Biochemist: A tyrosine near the start of the target chain stands out at this site, with leucines from a later helix nearby. The protein is an ArnR1-like winged helix-turn-helix domain-containing protein from a Candidatus Bathyarchaeota archaeon.

The target sequence: MVRRAKRSRYDIYADVLDAIRRNAPCTLTRASYGARMPLDRAREVVRKLLGAGLIDVVLIGGRRHYVLTPRGAEFLELYRRLKALLAPIERSH

The starting 94-residue minibinder: MARRRLSEREVERVIERAKRLARRGRLDEVIRALRRMQIPALLASIAEIGREGIPGFGDVEDALLDELMEEGRYPTEEDLRRARRIVRRLARRR

Structure prediction before any mutation:
């Protein structure tokens, strides 16, 4: 099986969640760097993760920082199993 | 919109219809056919149809998973267990 070169949607979510976990409490800029994506992309992903309840915001010195919720930590634990369930397909763009 | 709970026979029928649509390149119709399913059936359907290697289906998968995330939902451990049971059952019938 030949795998796609680019990250799938769930790979992207997992990368941002892992960056936030490693750097908690994590600013958007640190998440962007840690997940190897442009800031505008990281902002969009963070918005989706907040809406899904996988991360939360805390204010430190009036500035937004992100942390994983228990559900976000669970998603990271389950990520490999989700990927394995879906991985048999060969994706193309 | 509320997702429908379907029997496993109903899931199988939806999968077969979606495969026909996908083979004909009607990927937007595949998305519409699948989006109403409960998460375990949705994941099992994506996995089963994906086995066909149909060009462009990865975009269908991405779209459906994004819609789920935008609804504030995501698969849980129980959802994954149920999806795997459905996939195994479908494999026995192949």

Structural biologist: That is the target's Tyr10. All structures and binding outcomes here come from computation, not measurement. Edited residues always belong to the binder, and the partners I give for them to the target.

Biochemist: Take aspartate in place of Glu70, which forms a salt bridge with Lys48, and tryptophan in place of Tyr74, a loop residue resting on Leu54 and hydrogen-bonding to Arg71. What are they likely to do to binding?

Structural biologist: Likely enhance it, so this becomes the working design. Asp70 keeps the bridge. Trp74 lies against Tyr10, Phe75 and Leu82, with a backbone hydrogen bond to Arg71. Its larger ring probably suits that hydrophobic patch, though the edits aren't separated.

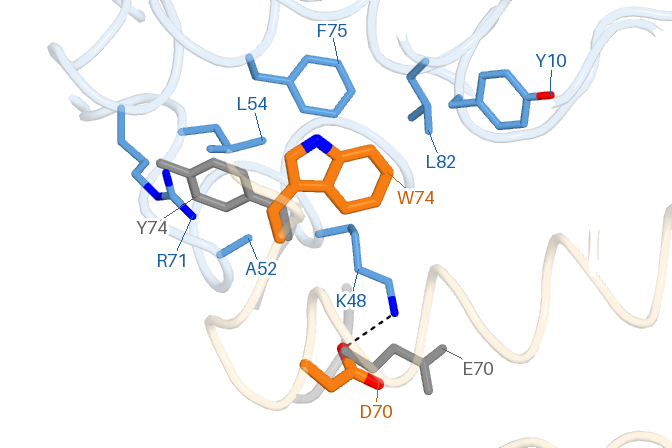
Tryptophan in place of Tyr74 and aspartate in place of Glu70 near target Tyr10, Lys48, Phe75 and Leu82, with old side chains gray, new ones orange and target residues blue. These views use one predicted model apiece and draw its polar contacts as dashes; some don't hold up in repeat predictions, and the text doesn't count them.

Biochemist: Does glutamate in place of Leu65, which leans on Tyr10, leave binding unchanged when paired with serine in place of Pro75, which grazes Leu78?

Structural biologist: No, predicted binding drops sharply, and the binder has no reliable placement. Burying a charge beside Tyr10 could be costly, as could loosening the loop.

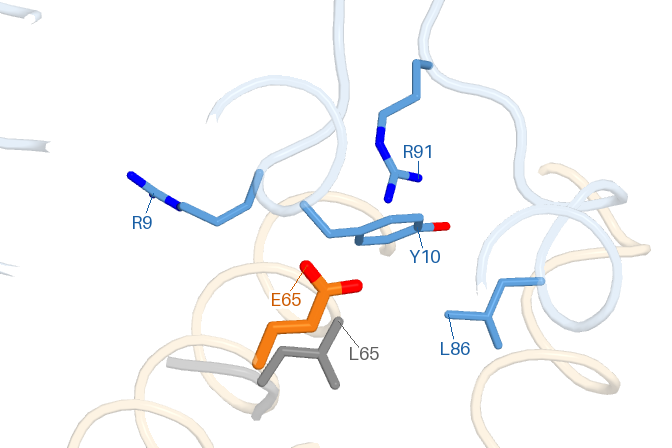
Glutamate in place of Leu65, overlaid on the earlier pose, near target Arg9, Tyr10 and Leu86.

Biochemist: Could glutamine in place of Arg73, which skims Arg71, and phenylalanine in place of Leu80, which meets Leu78 and Leu82, cost the binder some grip?

Structural biologist: Yes, the predicted grip loosens greatly, leaving no dependable model of the complex. A rigid ring may not fit between those leucines.

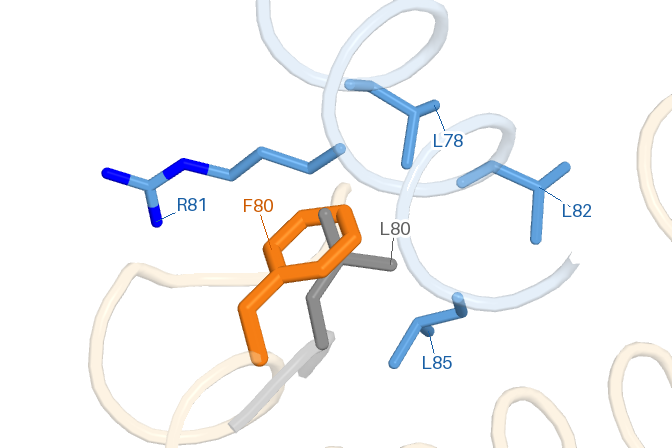
Phenylalanine in place of Leu80, near target Leu78, Arg81 and Leu82.

Biochemist: Met69 touches Tyr13, Lys48, Ala52 and Leu54. What's tyrosine in place of Met69, with valine in place of Pro75 beside Leu78, likely to do?

Structural biologist: Likely diminish binding. The pose shifts, and Tyr69 meets Arg9 and hydrogen-bonds to Tyr13 but leaves the other three partners. Val75 makes only glancing contact, and the binder's Asp66 loses a salt bridge to Arg9. Flexible methionine may follow this surface better.

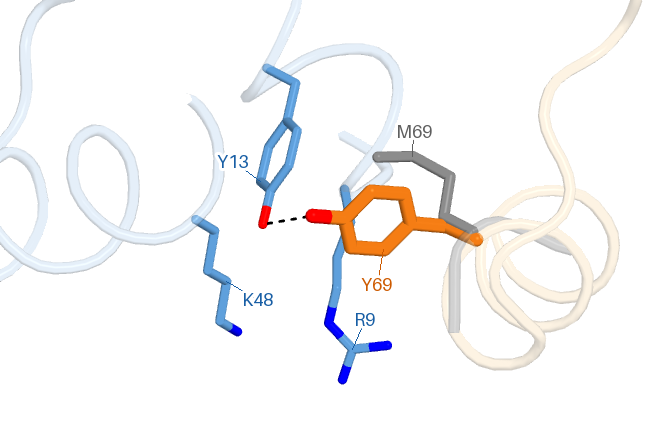
Tyrosine in place of Met69, with the old binder overlaid on the new pose, near target Arg9, Tyr13 and Lys48.

Biochemist: Next come isoleucine in place of Glu61, arginine in place of Glu77 and valine in place of Ala83. Glu77 touches Leu78 and pairs with Arg81, while Glu61 brushes Tyr10, Leu86 and Ile89, and Ala83 brushes Leu85. Is binding unchanged?

Structural biologist: No, computed binding goes down. Ile61 stays marginal and Val83 gains Leu85. Arg77 bridges to the target's own Glu77 but sits near Arg81. That repulsion, plus packing lost elsewhere on Leu82 and Leu86, may outweigh the gains.

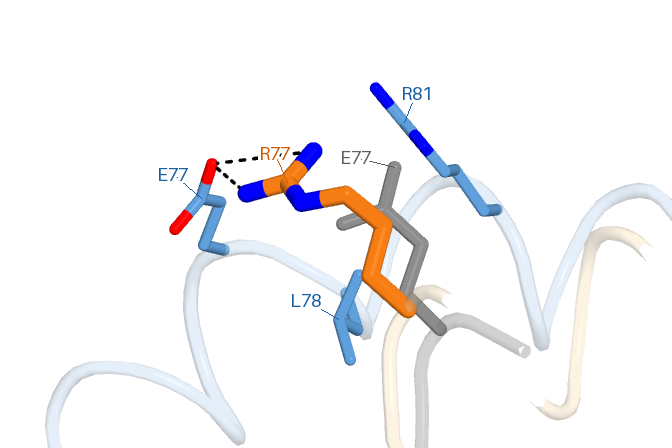
Arginine in place of Glu77, near target Glu77, Leu78 and Arg81.

Biochemist: Consider arginine in place of Glu16, which has no steady partner, arginine in place of Gly58, just reaching Ile89, and glycine in place of Trp74, on its hydrophobic patch. Could they cost some grip?

Structural biologist: Yes, the modelled grip loosens. Arg16 stays out of contact and Arg58 finds Ser8, but Gly74 only skims Arg71. Losing the ring's cover over Tyr10, Phe75 and Leu82 is the likeliest cause.

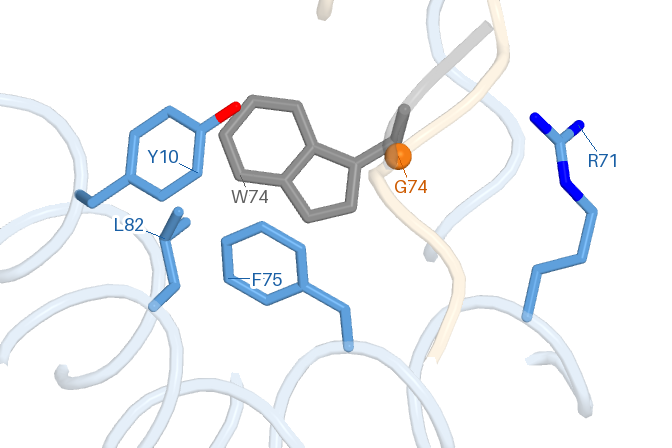
Glycine in place of Trp74, near target Tyr10, Arg71, Phe75 and Leu82.

Biochemist: What's leucine in place of Glu77, Arg81's partner, likely to do alongside phenylalanine in place of Ala83, at the edge of Leu85?

Structural biologist: Likely diminish binding severely, with no trustworthy pose. Leucine offers Arg81 no polar partner, and phenylalanine may crowd the interface.

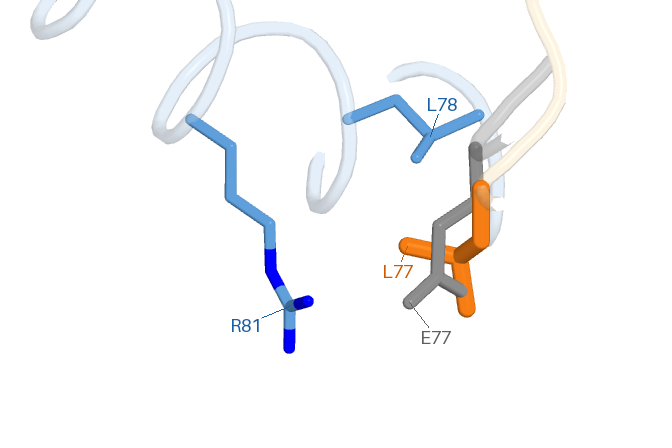
Leucine in place of Glu77, near target Leu78 and Arg81.

Biochemist: Do phenylalanine in place of Leu65, on Tyr10, and methionine in place of Leu80, on Leu78 and Leu82, leave binding unchanged?

Structural biologist: No, it's predicted to go down. Phe65 trades Tyr10 for Leu82 and Leu86, Met80 keeps only Leu82, and the binder's Trp74 loses Leu82. Both replacements are hydrophobic, so shape seems to matter too.

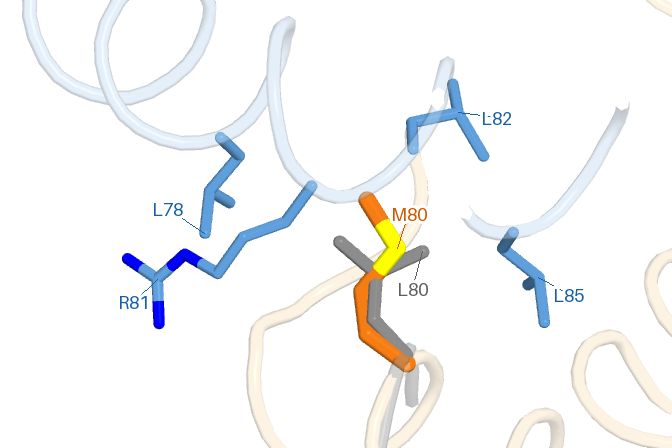
Methionine in place of Leu80, near target Leu78, Leu82 and Leu85.

Biochemist: Could aspartate in place of Glu61, phenylalanine in place of Leu65 and tyrosine in place of Trp74 weaken the grip? All three old residues reach Tyr10, Glu61 only faintly.

Structural biologist: Yes, the computed grip is far weaker and the placement uncertain. Changing two neighbours of Tyr10 may spoil the fit around it.

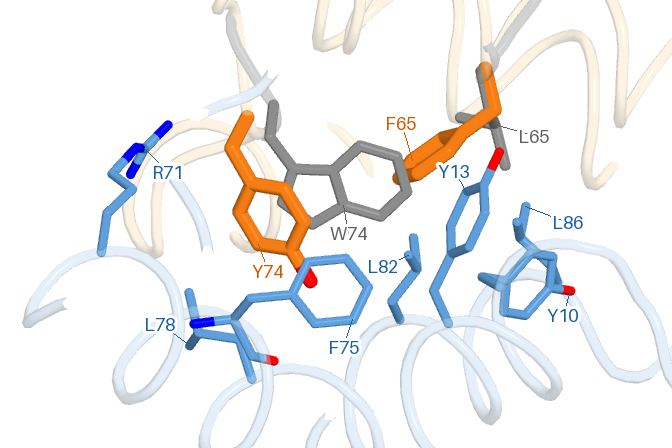
Tyrosine in place of Trp74 and phenylalanine in place of Leu65, overlaid on the earlier pose, near target Tyr10, Phe75 and Leu82.

Biochemist: Asp66 bridges to Arg9 and hydrogen-bonds to Tyr13, and Glu77 still bridges to Arg81. What are asparagine in place of Asp66 and asparagine in place of Glu77 likely to do?

Structural biologist: Likely enhance binding, and both join the working design. The pose shifts. Asn66 rests on Arg9 and hydrogen-bonds to Ser8 and the Tyr10 backbone, Asn77 hydrogen-bonds to Arg81, and the binder's Leu65 gains Leu82. An amide can donate as well as accept hydrogen bonds, and the new arrangement apparently repays two lost salt bridges.

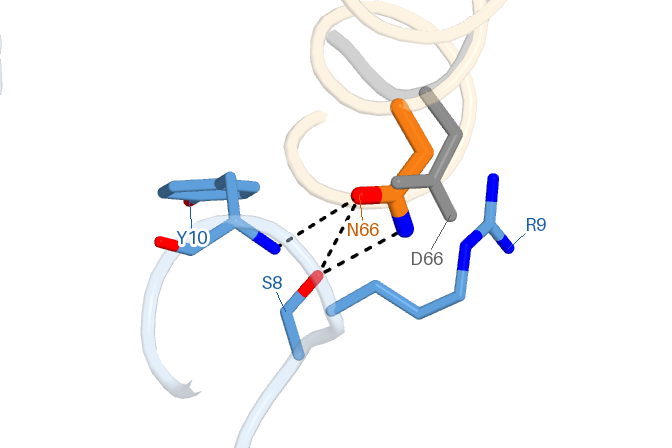
Asparagine in place of Asp66, with the old binder overlaid on the new pose, near target Ser8, Arg9 and Tyr10.

Biochemist: Leu65 now touches Tyr10 and Leu82, and Trp74 covers those plus Phe75, Leu78 and Tyr79. Do isoleucine in place of Leu65 and leucine in place of Trp74 leave binding unchanged?

Structural biologist: No, predicted binding falls steeply. Ile65 keeps only Tyr10, Leu74 only Phe75, and the binder's Asn66 loses its hydrogen bonds. Leucine looks too small to span that patch.

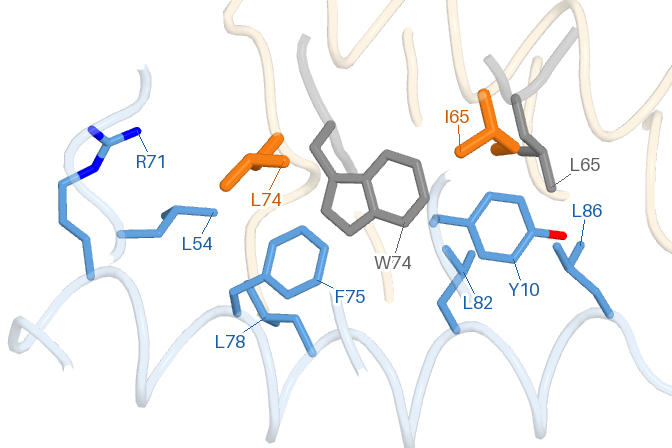
Leucine in place of Trp74 and isoleucine in place of Leu65, near target Tyr10, Phe75, Leu78 and Leu82.

Biochemist: At those same contacts, could phenylalanine in place of Leu65 and glutamate in place of Trp74 cost some grip?

Structural biologist: Yes, a great deal in the model, which finds no convincing pose. A carboxylate is probably a poor match for that hydrophobic surface.

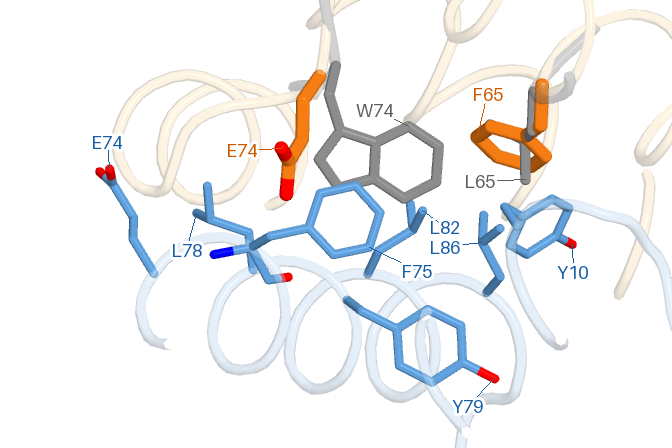
Glutamate in place of Trp74 and phenylalanine in place of Leu65, overlaid on the earlier pose, near target Tyr10, Phe75, Tyr79 and Leu82.

Biochemist: What about lysine in place of Ala47, which grazes Leu85 and Leu86, with threonine in place of Gly58, now without a steady partner? What's likely for binding?

Structural biologist: Likely an enhancement, and the working design takes both. Lys47 lies along Leu86 and hydrogen-bonds to the Leu85 backbone, plausibly using a carbonyl exposed where the target's helix ends. Thr58 makes no lasting contact, though it might steady its own helix.

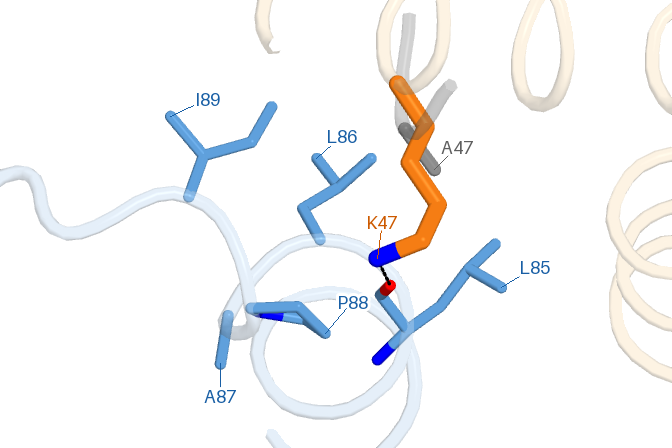
Lysine in place of Ala47, near target Leu85, Leu86 and Ala87.

Biochemist: Do glutamate in place of Arg24, glutamate in place of Ile31 and alanine in place of Glu61 leave binding unchanged? None of the old residues steadily touches the target.

Structural biologist: No, predicted binding goes up, and all three are carried forward. The new residues make no steady contact either, but the binder's Asp62 gains packing and a hydrogen bond with Tyr10. The contacts don't explain which edit brings that about.

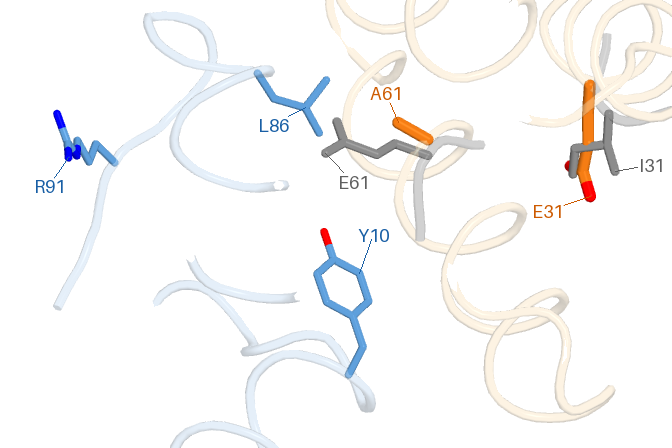
Alanine in place of Glu61 and glutamate in place of Ile31, with target Tyr10, Leu86 and Arg91.

Biochemist: Leu43 sits against Leu82 and Leu85, and Asp70 now bridges to Arg9. Could arginine in place of Leu43 and arginine in place of Asp70 cost some grip?

Structural biologist: Yes, the predicted grip loosens drastically, with no credible complex. One charge would face leucines and the other an arginine, so either could be responsible.

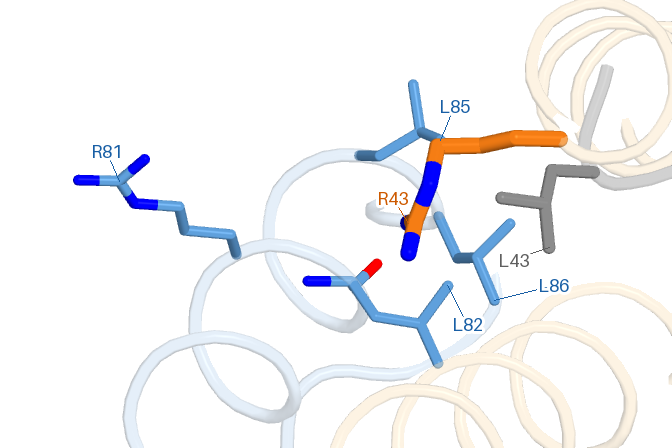
Arginine in place of Leu43, overlaid on the earlier pose, near target Leu82, Leu85 and Leu86.

Biochemist: What's aspartate in place of Lys47, which bonds to the backbone of Leu85 and Ala87, likely to do with glutamate in place of Asp70, Arg9's partner?

Structural biologist: Likely diminish binding greatly, and the pose is unresolved. Aspartate can't donate hydrogen bonds to carbonyls. Glu70 keeps its charge, so it is the lesser suspect.

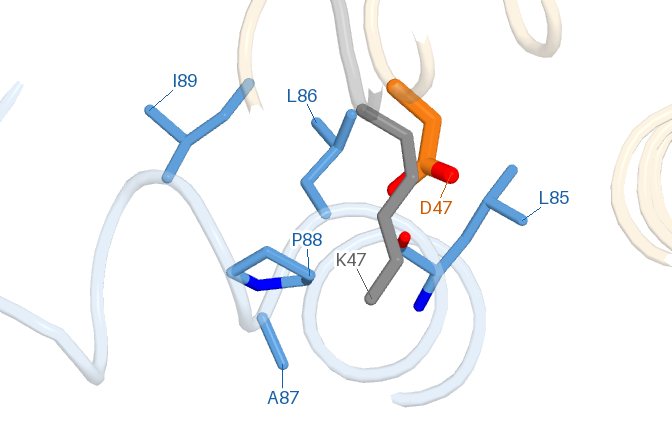
Aspartate in place of Lys47, near target Leu85, Leu86 and Ala87.

Biochemist: Do phenylalanine in place of Leu65 and tyrosine in place of Trp74, both old residues still on Tyr10 and Leu82, leave binding unchanged?

Structural biologist: No, computed binding drops a long way, without a reliable pose. Aromatic character alone apparently isn't enough, although the two edits may share the cost.

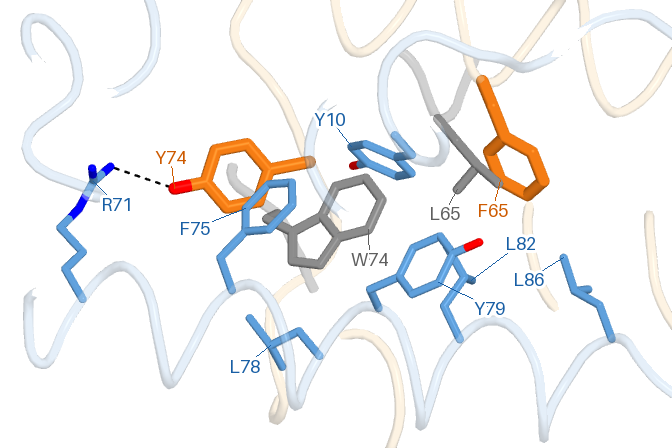
Tyrosine in place of Trp74 and phenylalanine in place of Leu65, near target Tyr10, Phe75, Tyr79 and Leu82.

Biochemist: Which candidate comes out best?

Structural biologist: The one that adds Glu24, Glu31 and Ala61 to Lys47, Thr58, Asn66, Asp70, Trp74 and Asn77. It is predicted to bind far better than the start, with a confidently modelled interface.

Its sequence: MARRRLSEREVERVIERAKRLAREGRLDEVERALRRMQIPALLASIKEIGREGIPGFTDVADALLNELMDEGRWPTNEDLRRARRIVRRLARRR

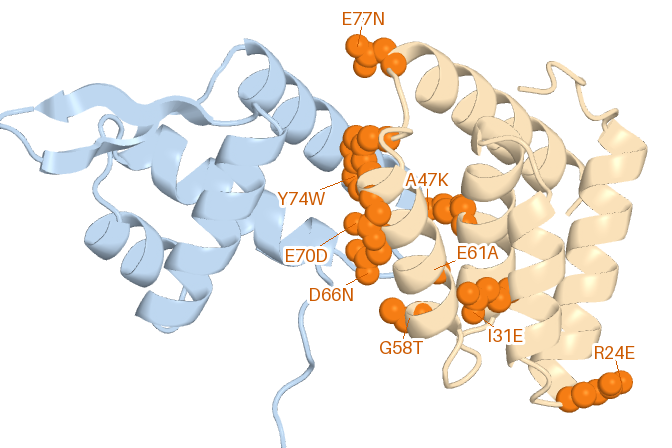
The whole final complex, with the target pale blue, the binder pale orange and side chains that differ from the start as orange spheres.

Biochemist: So what does this target want from a binder?

Structural biologist: The predictions favor a closely fitted hydrophobic centre. Binder Trp74, Leu65 and Met69 surround the target's Tyr10, with tryptophan also spanning Phe75, Leu78, Tyr79 and Leu82. Binder Leu43, Ile46 and Leu80 cover the target's Leu82, Leu85 and Leu86.

Around that, they favor matched polar groups: Asp62 and Asn66 for the target's Ser8 and Tyr10, Asp70 for Arg9, Asn77 for Arg81, and Lys47 for the backbone of Leu85 and Ala87. They disfavor a smaller residue at binder position 74, rings at 65, 69 or 80, charges in the hydrophobic centre, an acid at 47, and positive charges facing the target's arginines. Every candidate combines edits, so these preferences for single positions remain inferences.